Mutations in a minibinder directed at an Ophiocordyceps thioesterase domain-containing protein

The target was a thioesterase domain-containing protein from Ophiocordyceps, and the binder was a 93-residue minibinder.

Target sequence: MATASSAVRFIGPLTVKPPLTGVIQIHLHVNPGSSNIMRGIVKRVTADRIVLNLAAHARDGAANDAAIAYLALVSRIQRPRFRLRCGHRCRDKTFEVAGIRLEEGPKLAQHILDRFMRASKKKKKKS

Starting binder sequence: EVVRVRSSDDPDDPDSVTAVTIKVKDIAGAYAQAPNEFVITLDNGDEVIIEFNAAFEEEVWDLIEDLMFEEDDDATVTISVDADGKVTITEVN

The predicted pose of the binder on its target:
Amino acid sequence: MATASSAVRFIGPLTVKPPLTGVIQIHLHVNPGSSNIMRGIVKRVTADRIVLNLAAHARDGAANDAAIAYLALVSRIQRPRFRLRCGHRCRDKTFEVAGIRLEEGPKLAQHILDRFMRASKKKKKKS
Amino acid sequence: EVVRVRSSDDPDDPDSVTAVTIKVKDIAGAYAQAPNEFVITLDNGDEVIIEFNAAFEEEVWDLIEDLMFEEDDDATVTISVDADGKVTITEVN
């Protein structure tokens, strides 16, 4: 199932001396301000983005913090490993994890994408 | 305010405890800071830092995932860390 989405991509190698490493980029579209959602929900995974609905009052810096925390949680990567590469004030954001070994990168990117695909298929539980 | 939940309390630090009780609907977010440390952020800006034995990291990921995505928003839960550094999250009735 490697065909449907480029929302999570390994790019590498980006170093010339061993260990050869690259980055995983994760492309988001963030919808802030849902009053019915305290935490983020993966609304869907499109051909090129993961669409997130975030809790209310996520704006500018707060939206970026909420997005990175939720992204880290779903991907099971520690939050300090993420950097916002672009989209600081935009709904379309790209987050990046560096230091990914070349031999592991494509598999890890696919595993992360699979986790978001599974999360997008879960329906919001009635509270 | 910041409360650290870990395997033993510190009698000299009232914010270092072995258990804390929170309402699920008050949780704004959660994330892993390190292999032995998760942070839960509350809507009012308060934080709950869970310090645990890194050997249980995968179990803690499972517990936090359940808390954030499966637990009823109307629930109240107690998060505790035992003497071995193992985390439990239990619903309070």
């Amino acid at each position: 199932m490697a065909t449907a989405s480029s929302a999570v991509r390994f790019i590498g190698p980006l170093t010339v001396k061993p260990p050869l490493t690259g980055v995983i980029q994760i492309h988001l579209h963030v919808n802030p301000g849902s009053s019915n959602i305290m935490r983020g929900i993966v609304k869907r995974v499109t051909a090129d983005r993961i669409v997130l609905n975030l809790a209310a009052h996520a704006r500018d810096g707060a939206a970026n913090d909420a997005a990175i925390a939720y992204l880290a949680l779903v991907s099971r990567i520690q939050r300090p490993r993420f950097r916002l590469r672009c989209g600081h004030r935009c709904r379309d954001k790209t987050f990046e994890v560096a230091g990914i070994r070349l031999e592991e990168g494509p598999k890890l990117a696919q595993h992360i994408l699979d986790r978001f695909m599974r999360a997008s298929k879960k329906k919001k539980k009635k509270s | 305010e910041v409360v650290r939940v870990r395997s033993s309390d510190d009698p000299d630090d009232p914010d270092s405890v072995t258990a804390v009780t929170i309402k699920v609907k008050d949780i704004a977010g959660a994330y892993a800071q390190a292999p032995n440390e998760f942070v839960i952020t509350l809507d009012n800006g308060d934080e709950v830092i869970i310090e645990f034995n890194a050997a249980f990291e995968e179990e803690v990921w499972d517990l936090i995932e359940d808390l954030m995505f499966e637990e009823d928003d109307d629930a109240t839960v107690t998060i505790s860390v035992d003497a071995d550094g193992k985390v439990t999250i239990t619903e309070v009735n």

The site on the target combined a nonpolar helical surface (A69, Y70, L73), the segment that followed it (R76, I77, Q78, R79, P80) and a separate loop carrying R39. The starting binder met it mainly with its third strand, its first helix and the loop after that helix. All structures were generated computationally, and every effect on binding was predicted from them rather than measured. Each candidate was made from, and compared with, the best design so far, called the reference.

(1) The first candidate carried W61Y+E65G in the binder helix, where W61 had rested against target L73, R76 and I77, and E65 had formed salt bridges with target R76 and R115. The prediction was that, if these mutations were made, binding would be severely compromised. The binder could not be placed reliably on the target. A smaller ring, a lost charge or the poor helix propensity of glycine could each have contributed, and the starting design was kept.

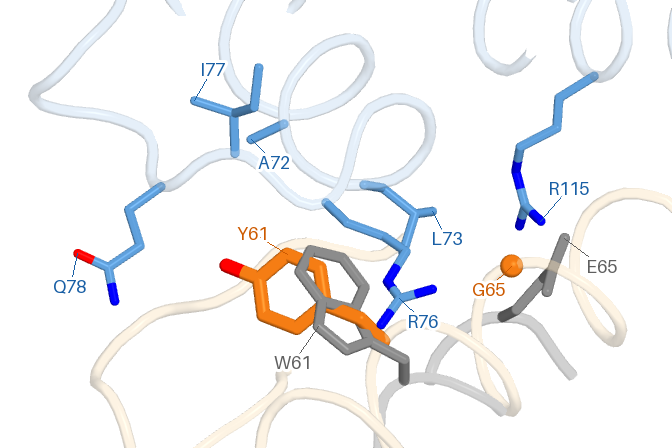
W61Y+E65G near target L73, R76, I77 and R115, with old side chains in gray, new ones in orange and target residues in blue. Dashes in these pictures mark polar contacts in a single prediction; the text follows the consensus of the predictions, so the two can differ.

(2) K25R altered a binder loop lysine that had only grazed target M38. The computed call was weaker binding, and the mutation was dropped. Binder R25 made no persistent contact with the target. Since the charge was conserved and the original contact was marginal, the contacts offered little explanation.

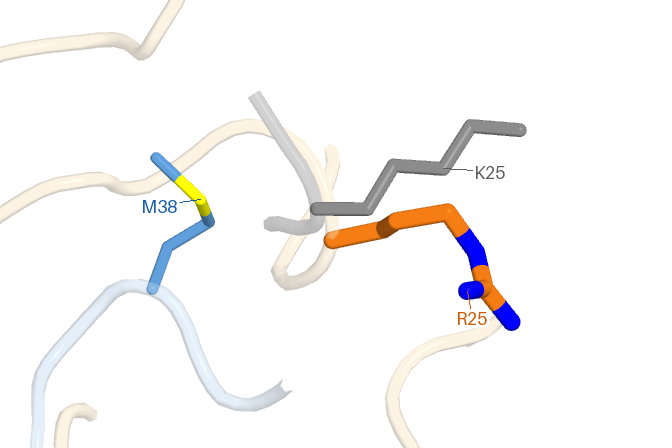
K25R beside target M38.

(3) A32G+Q33W changed neighbors in the binder's third strand. A32 had touched target Q78 and shared a main-chain hydrogen bond with target R79, while Q33 had lain against target P80. Relative to the reference, the pair left the predicted association essentially unaltered, and it was not adopted. Binder G32 kept the hydrogen bond, which needs no side chain, but lost the packing, and W33 covered target R79 and P80. The gain and loss may have offset each other, or both may have been small.

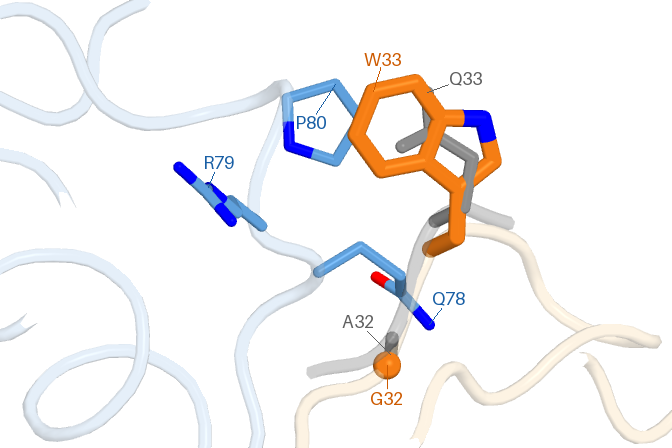
A32G+Q33W with target Q78, R79 and P80.

(4) D62E added a methylene group to a binder helix aspartate that had been ion-paired with target R76. The modeled interaction between the target and this variant suffered greatly, so D62 stayed. Binder E62 still formed the salt bridge, leaving the loss unexplained by contacts alone. Possibly the shorter, less flexible aspartate held its carboxylate in a better position.

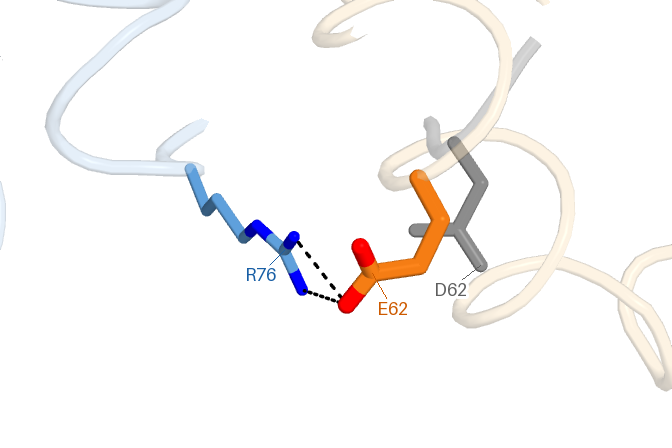
D62E beside target R76.

(5) E58D+E65A changed two acids of the binder helix, of which E58 had paired with target R76, and E65 with target R76 and R115. Modeling suggested that the combination loosened binding substantially, and it was discarded. No dependable binding arrangement emerged. Shortening one acid and removing the other plausibly disrupted the carboxylate cluster around target R76, although their separate effects were not resolved.

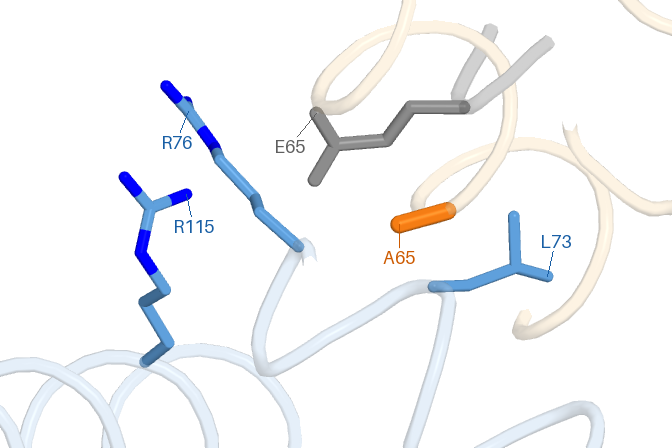
E65A with target L73, R76 and R115.

(6) G29F placed an aromatic ring on the binder's third strand, where glycine had made no lasting target contact. If this mutation were made, the prediction indicated, binding would probably improve. Binder F29 settled against target A69, whose small side chain presumably left room for a ring to cover nonpolar helix surface. This candidate became the reference.

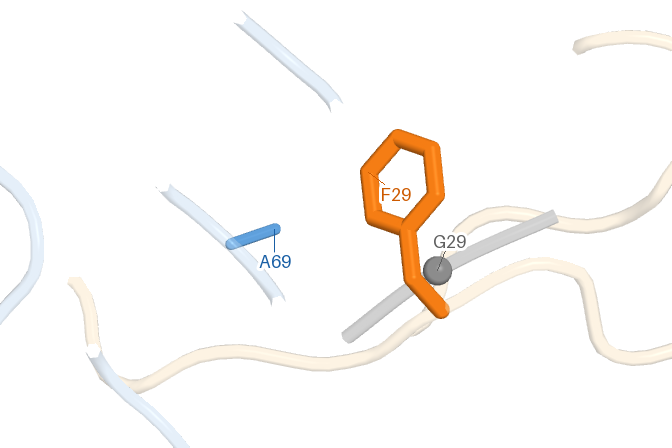
G29F beside target A69.

(7) I27Q put a polar amide in place of a binder loop isoleucine that had lightly brushed target R39. The computed call was much weaker binding, and I27 was retained. The variant had no well-defined position on the target. So slight a contact hardly accounted for this, and the branched nonpolar side chain may instead have helped to shape the binder's own loop.

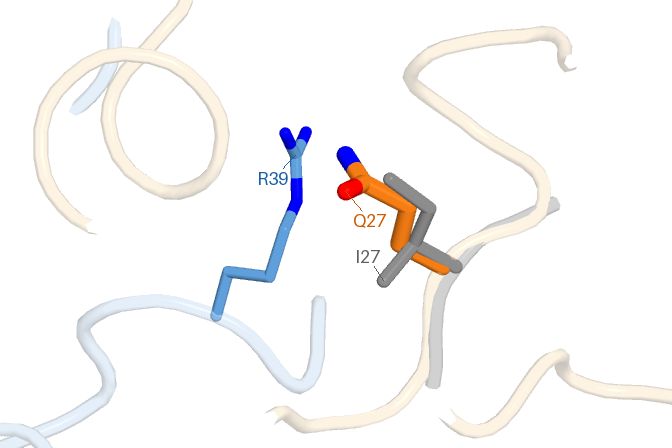
I27Q near target R39, with the variant superimposed on the earlier design's pose.

(8) F69A+E70D altered the end of the binder helix. In the reference, F69 had lain against target Y70 and L73, and binder E70 had formed a salt bridge with target K122. Relative to that design, the pair greatly weakened the predicted association and was rejected. The binder moved, leaving its A69 just within reach of target I41 and K122, and its D70 in a backbone hydrogen bond with target R39. Loss of the aromatic anchor, the salt bridge or both could have allowed the shift.

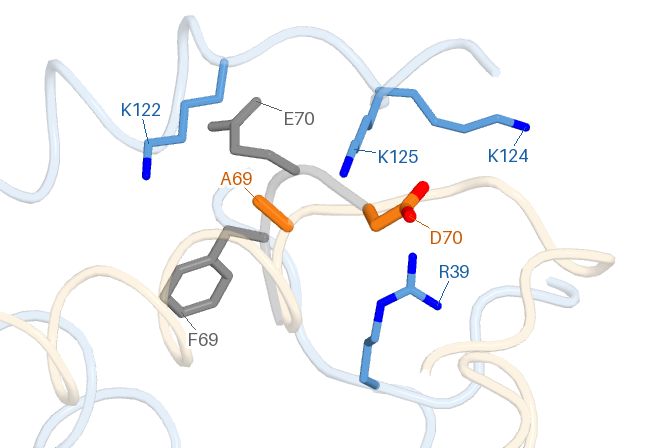
F69A+E70D with target R39, K122, K124 and K125, with the old binder superimposed on the new pose.

(9) D62L replaced a binder carboxylate paired with target R76 by a nonpolar group of similar shape. The predicted interaction suffered heavily, and the reference was unchanged. Binder L62 scarcely reached target R76. Although binder F29 gained contact with target D65, F69 lost its packing with target L73, and E70 its bridge to target K122. Together with D62E, this suggested that the position needed both the charge and the short reach of aspartate.

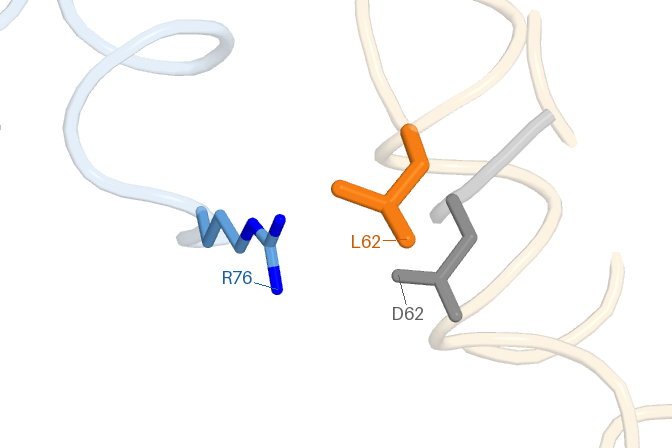
D62L beside target R76.

(10) I27Y+F69H changed binder I27, which had skimmed target R39, and binder F69, which had covered target Y70 and L73. The modeled complex suggested much looser binding than for the reference, and neither mutation was kept. Binder Y27 lay against target R39, H69 only grazed target K122, and the bridge from binder E70 to that lysine disappeared. Histidine, like alanine, apparently could not reproduce the phenylalanine's nonpolar packing, but the loop mutation may also have been costly.

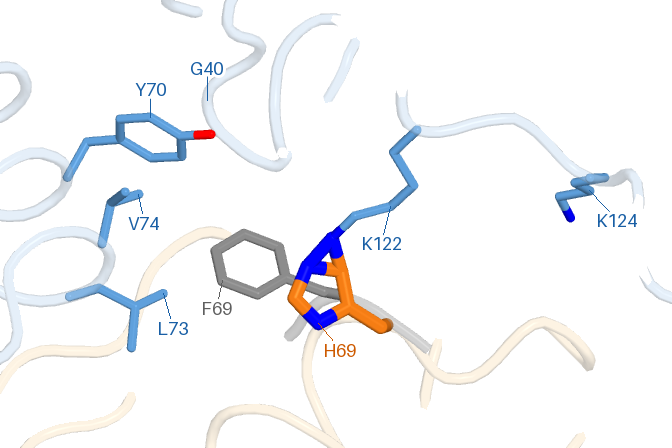
F69H with target Y70, L73, V74 and K122 among the residues drawn.

(11) E71N removed the charge from a binder loop residue that had made glancing contact with target K124. If this mutation were made, binding was expected to remain about the same. Binder N71 had no consistent target partner, while F69 gained contact with target V74. The peripheral acid seemed to contribute little, and the reference stood.

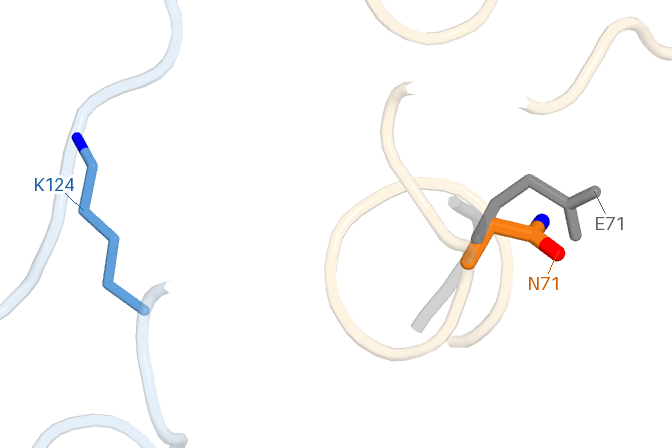
E71N near target K124.

(12) A32G+W61Y combined a strand mutation with a helix mutation. Binder A32 had touched target Q78 and hydrogen-bonded to the main chain of target R79, and W61 had contacted target L73, R76 and I77. The predicted interaction benefited, and the candidate, still carrying G29F, became the reference. Binder G32 preserved the hydrogen bond, and Y61 remained against target L73 and R76. Binder P35 now met target Q78, and binder F38 and E65 met target L73, although the bridge from E70 to target K122 was lost. The smaller side chains may have let their neighbors settle closer, but neither mutation was tested alone.

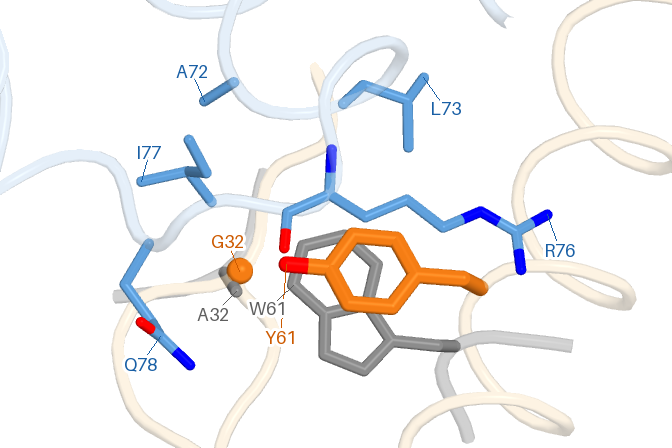
A32G+W61Y with target A72, L73, R76, I77 and Q78.

(13) E65A truncated a binder glutamate that had both leaned on target L73 and paired with target R76. Relative to the reference, it sharply weakened the predicted association and was rejected. No reliable complex was obtained. Because alanine suits helices, the missing side-chain interactions were a likelier cause than a disrupted helix. The same loss could have contributed in candidates 1 and 5.

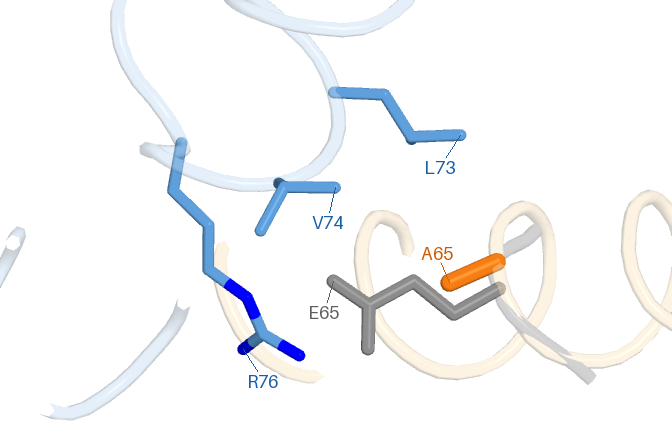
E65A with target L73, V74 and R76, with the variant superimposed on the earlier design's pose.

(14) E1G+E71M replaced two binder loop glutamates, neither of which had engaged the target consistently in the reference. The modeled complex suggested no appreciable change in binding, and the pair was not carried forward. Neither new residue found a stable partner, and binder E65 lost its packing with target L73. Both positions appeared tolerant, in agreement with E71N.

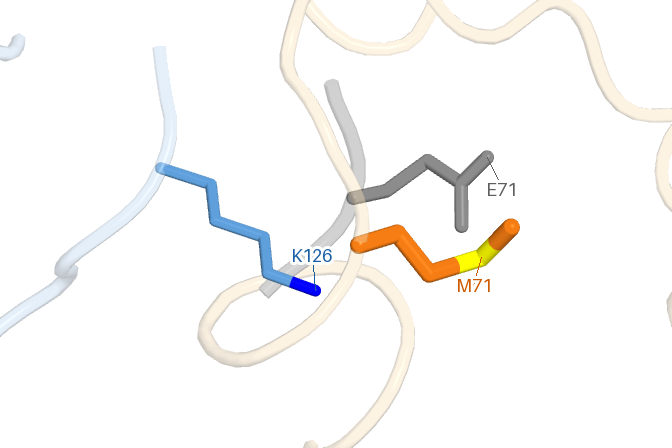
E71M near target K126.

(15) E58L+D72W exchanged two binder acids for hydrophobic residues. Helix residue E58 had bridged to target R76, and loop residue D72 had just reached target S127. If both mutations were made, binding was predicted to be badly compromised, so the reference was kept. The binder's placement became uncertain. Removing negative charge opposite an arginine-rich site was a plausible cause, though the share of each mutation was unknown.

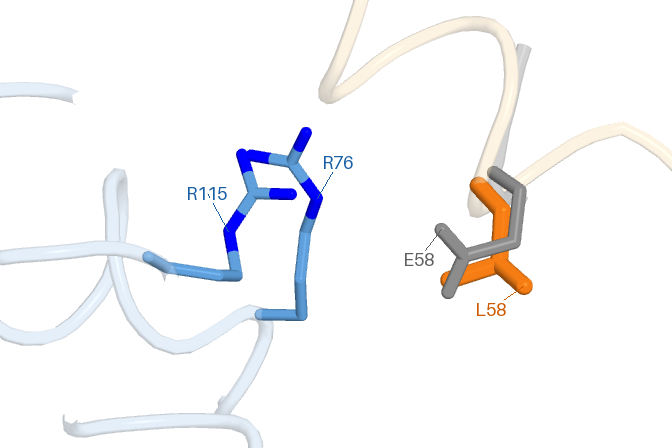
E58L with target R76 and R115.

(16) Q33K introduced a positive charge in the binder's third strand, where glutamine had rested on target P80. The computed call was far weaker binding, and Q33 was retained. Binder K33 had no lasting target contact, and the binder shifted, losing the hydrogen bonds from I27 to target R39 and from G32 to target R79, and the packing of Y31 on target A69. Binder D66, F69 and E70 instead met target K122, A119 and R39, respectively. Since neutral tryptophan had been tolerated here alongside A32G, repulsion from nearby target arginines seemed likelier than crowding.

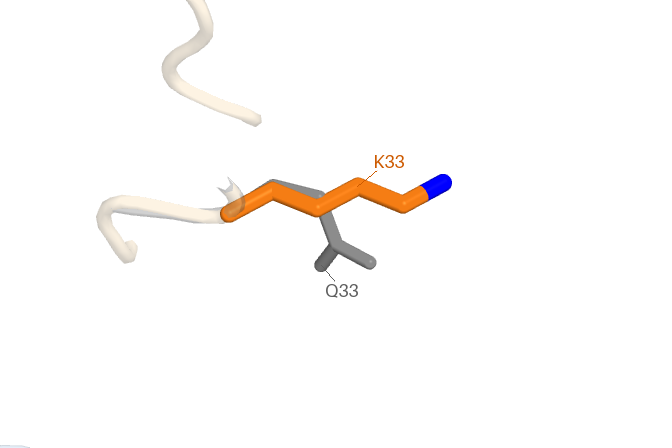
Q33K, with the old binder superimposed on the new pose and no target residue near enough to be drawn.

(17) I27Y, this time alone, enlarged a binder loop residue that had formed a backbone hydrogen bond with target R39. Relative to the reference, it greatly weakened the predicted association and was discarded. The variant could not be positioned with confidence. As with glutamine, the replacement may have disturbed a loop conformation supported by the compact, aliphatic isoleucine.

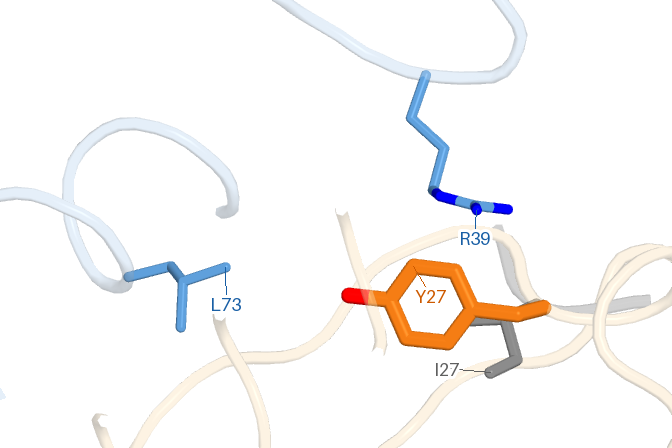
I27Y with target R39 and L73, with the variant superimposed on the earlier design's pose.

(18) D72W alone put an indole ring in place of the binder loop aspartate that had lightly touched target S127. The modeled interaction suffered severely, and D72 was kept. Binder W72 found no regular partner, and although F69 gained contact with target V74, P35 lost target Q78 and D73 lost its salt bridge with target R39. The aspartate may have acted indirectly, by keeping the loop acidic and its neighbor in position.

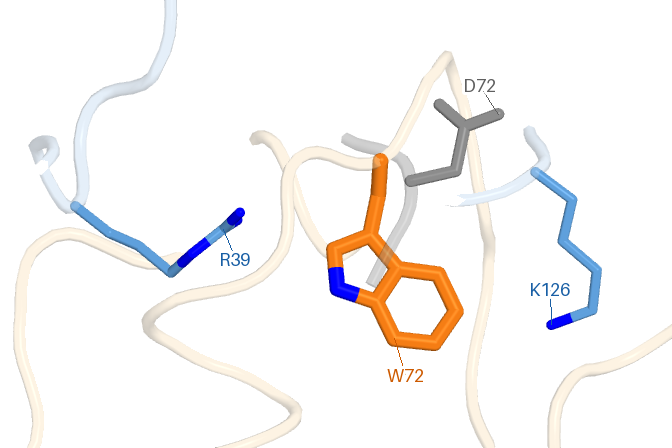
D72W with target R39 and K126, with the old binder superimposed on the new pose.

The best design overall was candidate 12, which carried G29F+A32G+W61Y. It was predicted to bind far better than the starting design, and its interface was modeled with confidence.

Final binder sequence: EVVRVRSSDDPDDPDSVTAVTIKVKDIAFAYGQAPNEFVITLDNGDEVIIEFNAAFEEEVYDLIEDLMFEEDDDATVTISVDADGKVTITEVN

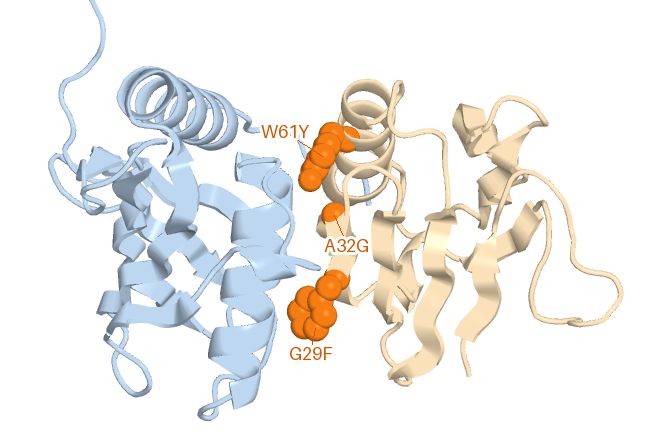
The whole final complex, with the target in pale blue, the binder in pale orange and side chains that differ from the start as orange spheres.

The predictions favored a binder that surrounded target R76 with acids and covered the adjacent helix with aromatic rings. Binder E58, D62 and E65 supplied the acids, with direct evidence for aspartate at 62 and glutamate at 65, whereas E58 was changed only in pairs. Binder F29 and Y31 covered target A69, with F29 also reaching target A66, while binder F38, Y61, M68 and F69 gathered around target L73. Of these nonpolar contacts, only the benefit of F29 was isolated, and Y61 was favored in combination with G32.

On one flank, binder G32 hydrogen-bonded to the main chain of target R79, an uncharged Q33 lay on target P80, and P35 and E57 engaged target Q78. On the other, target R39 was held by backbone hydrogen bonds with binder V24, I27 and M68 and a salt bridge with D73. The predictions argued against removing or resizing the acids facing target R76, placing lysine at binder position 33, replacing I27 with a polar or bulky residue, and putting tryptophan at 72. Paired mutations also cautioned against a small or polar residue at binder position 69, whereas positions 1 and 71 accepted the substitutions tried with little predicted effect.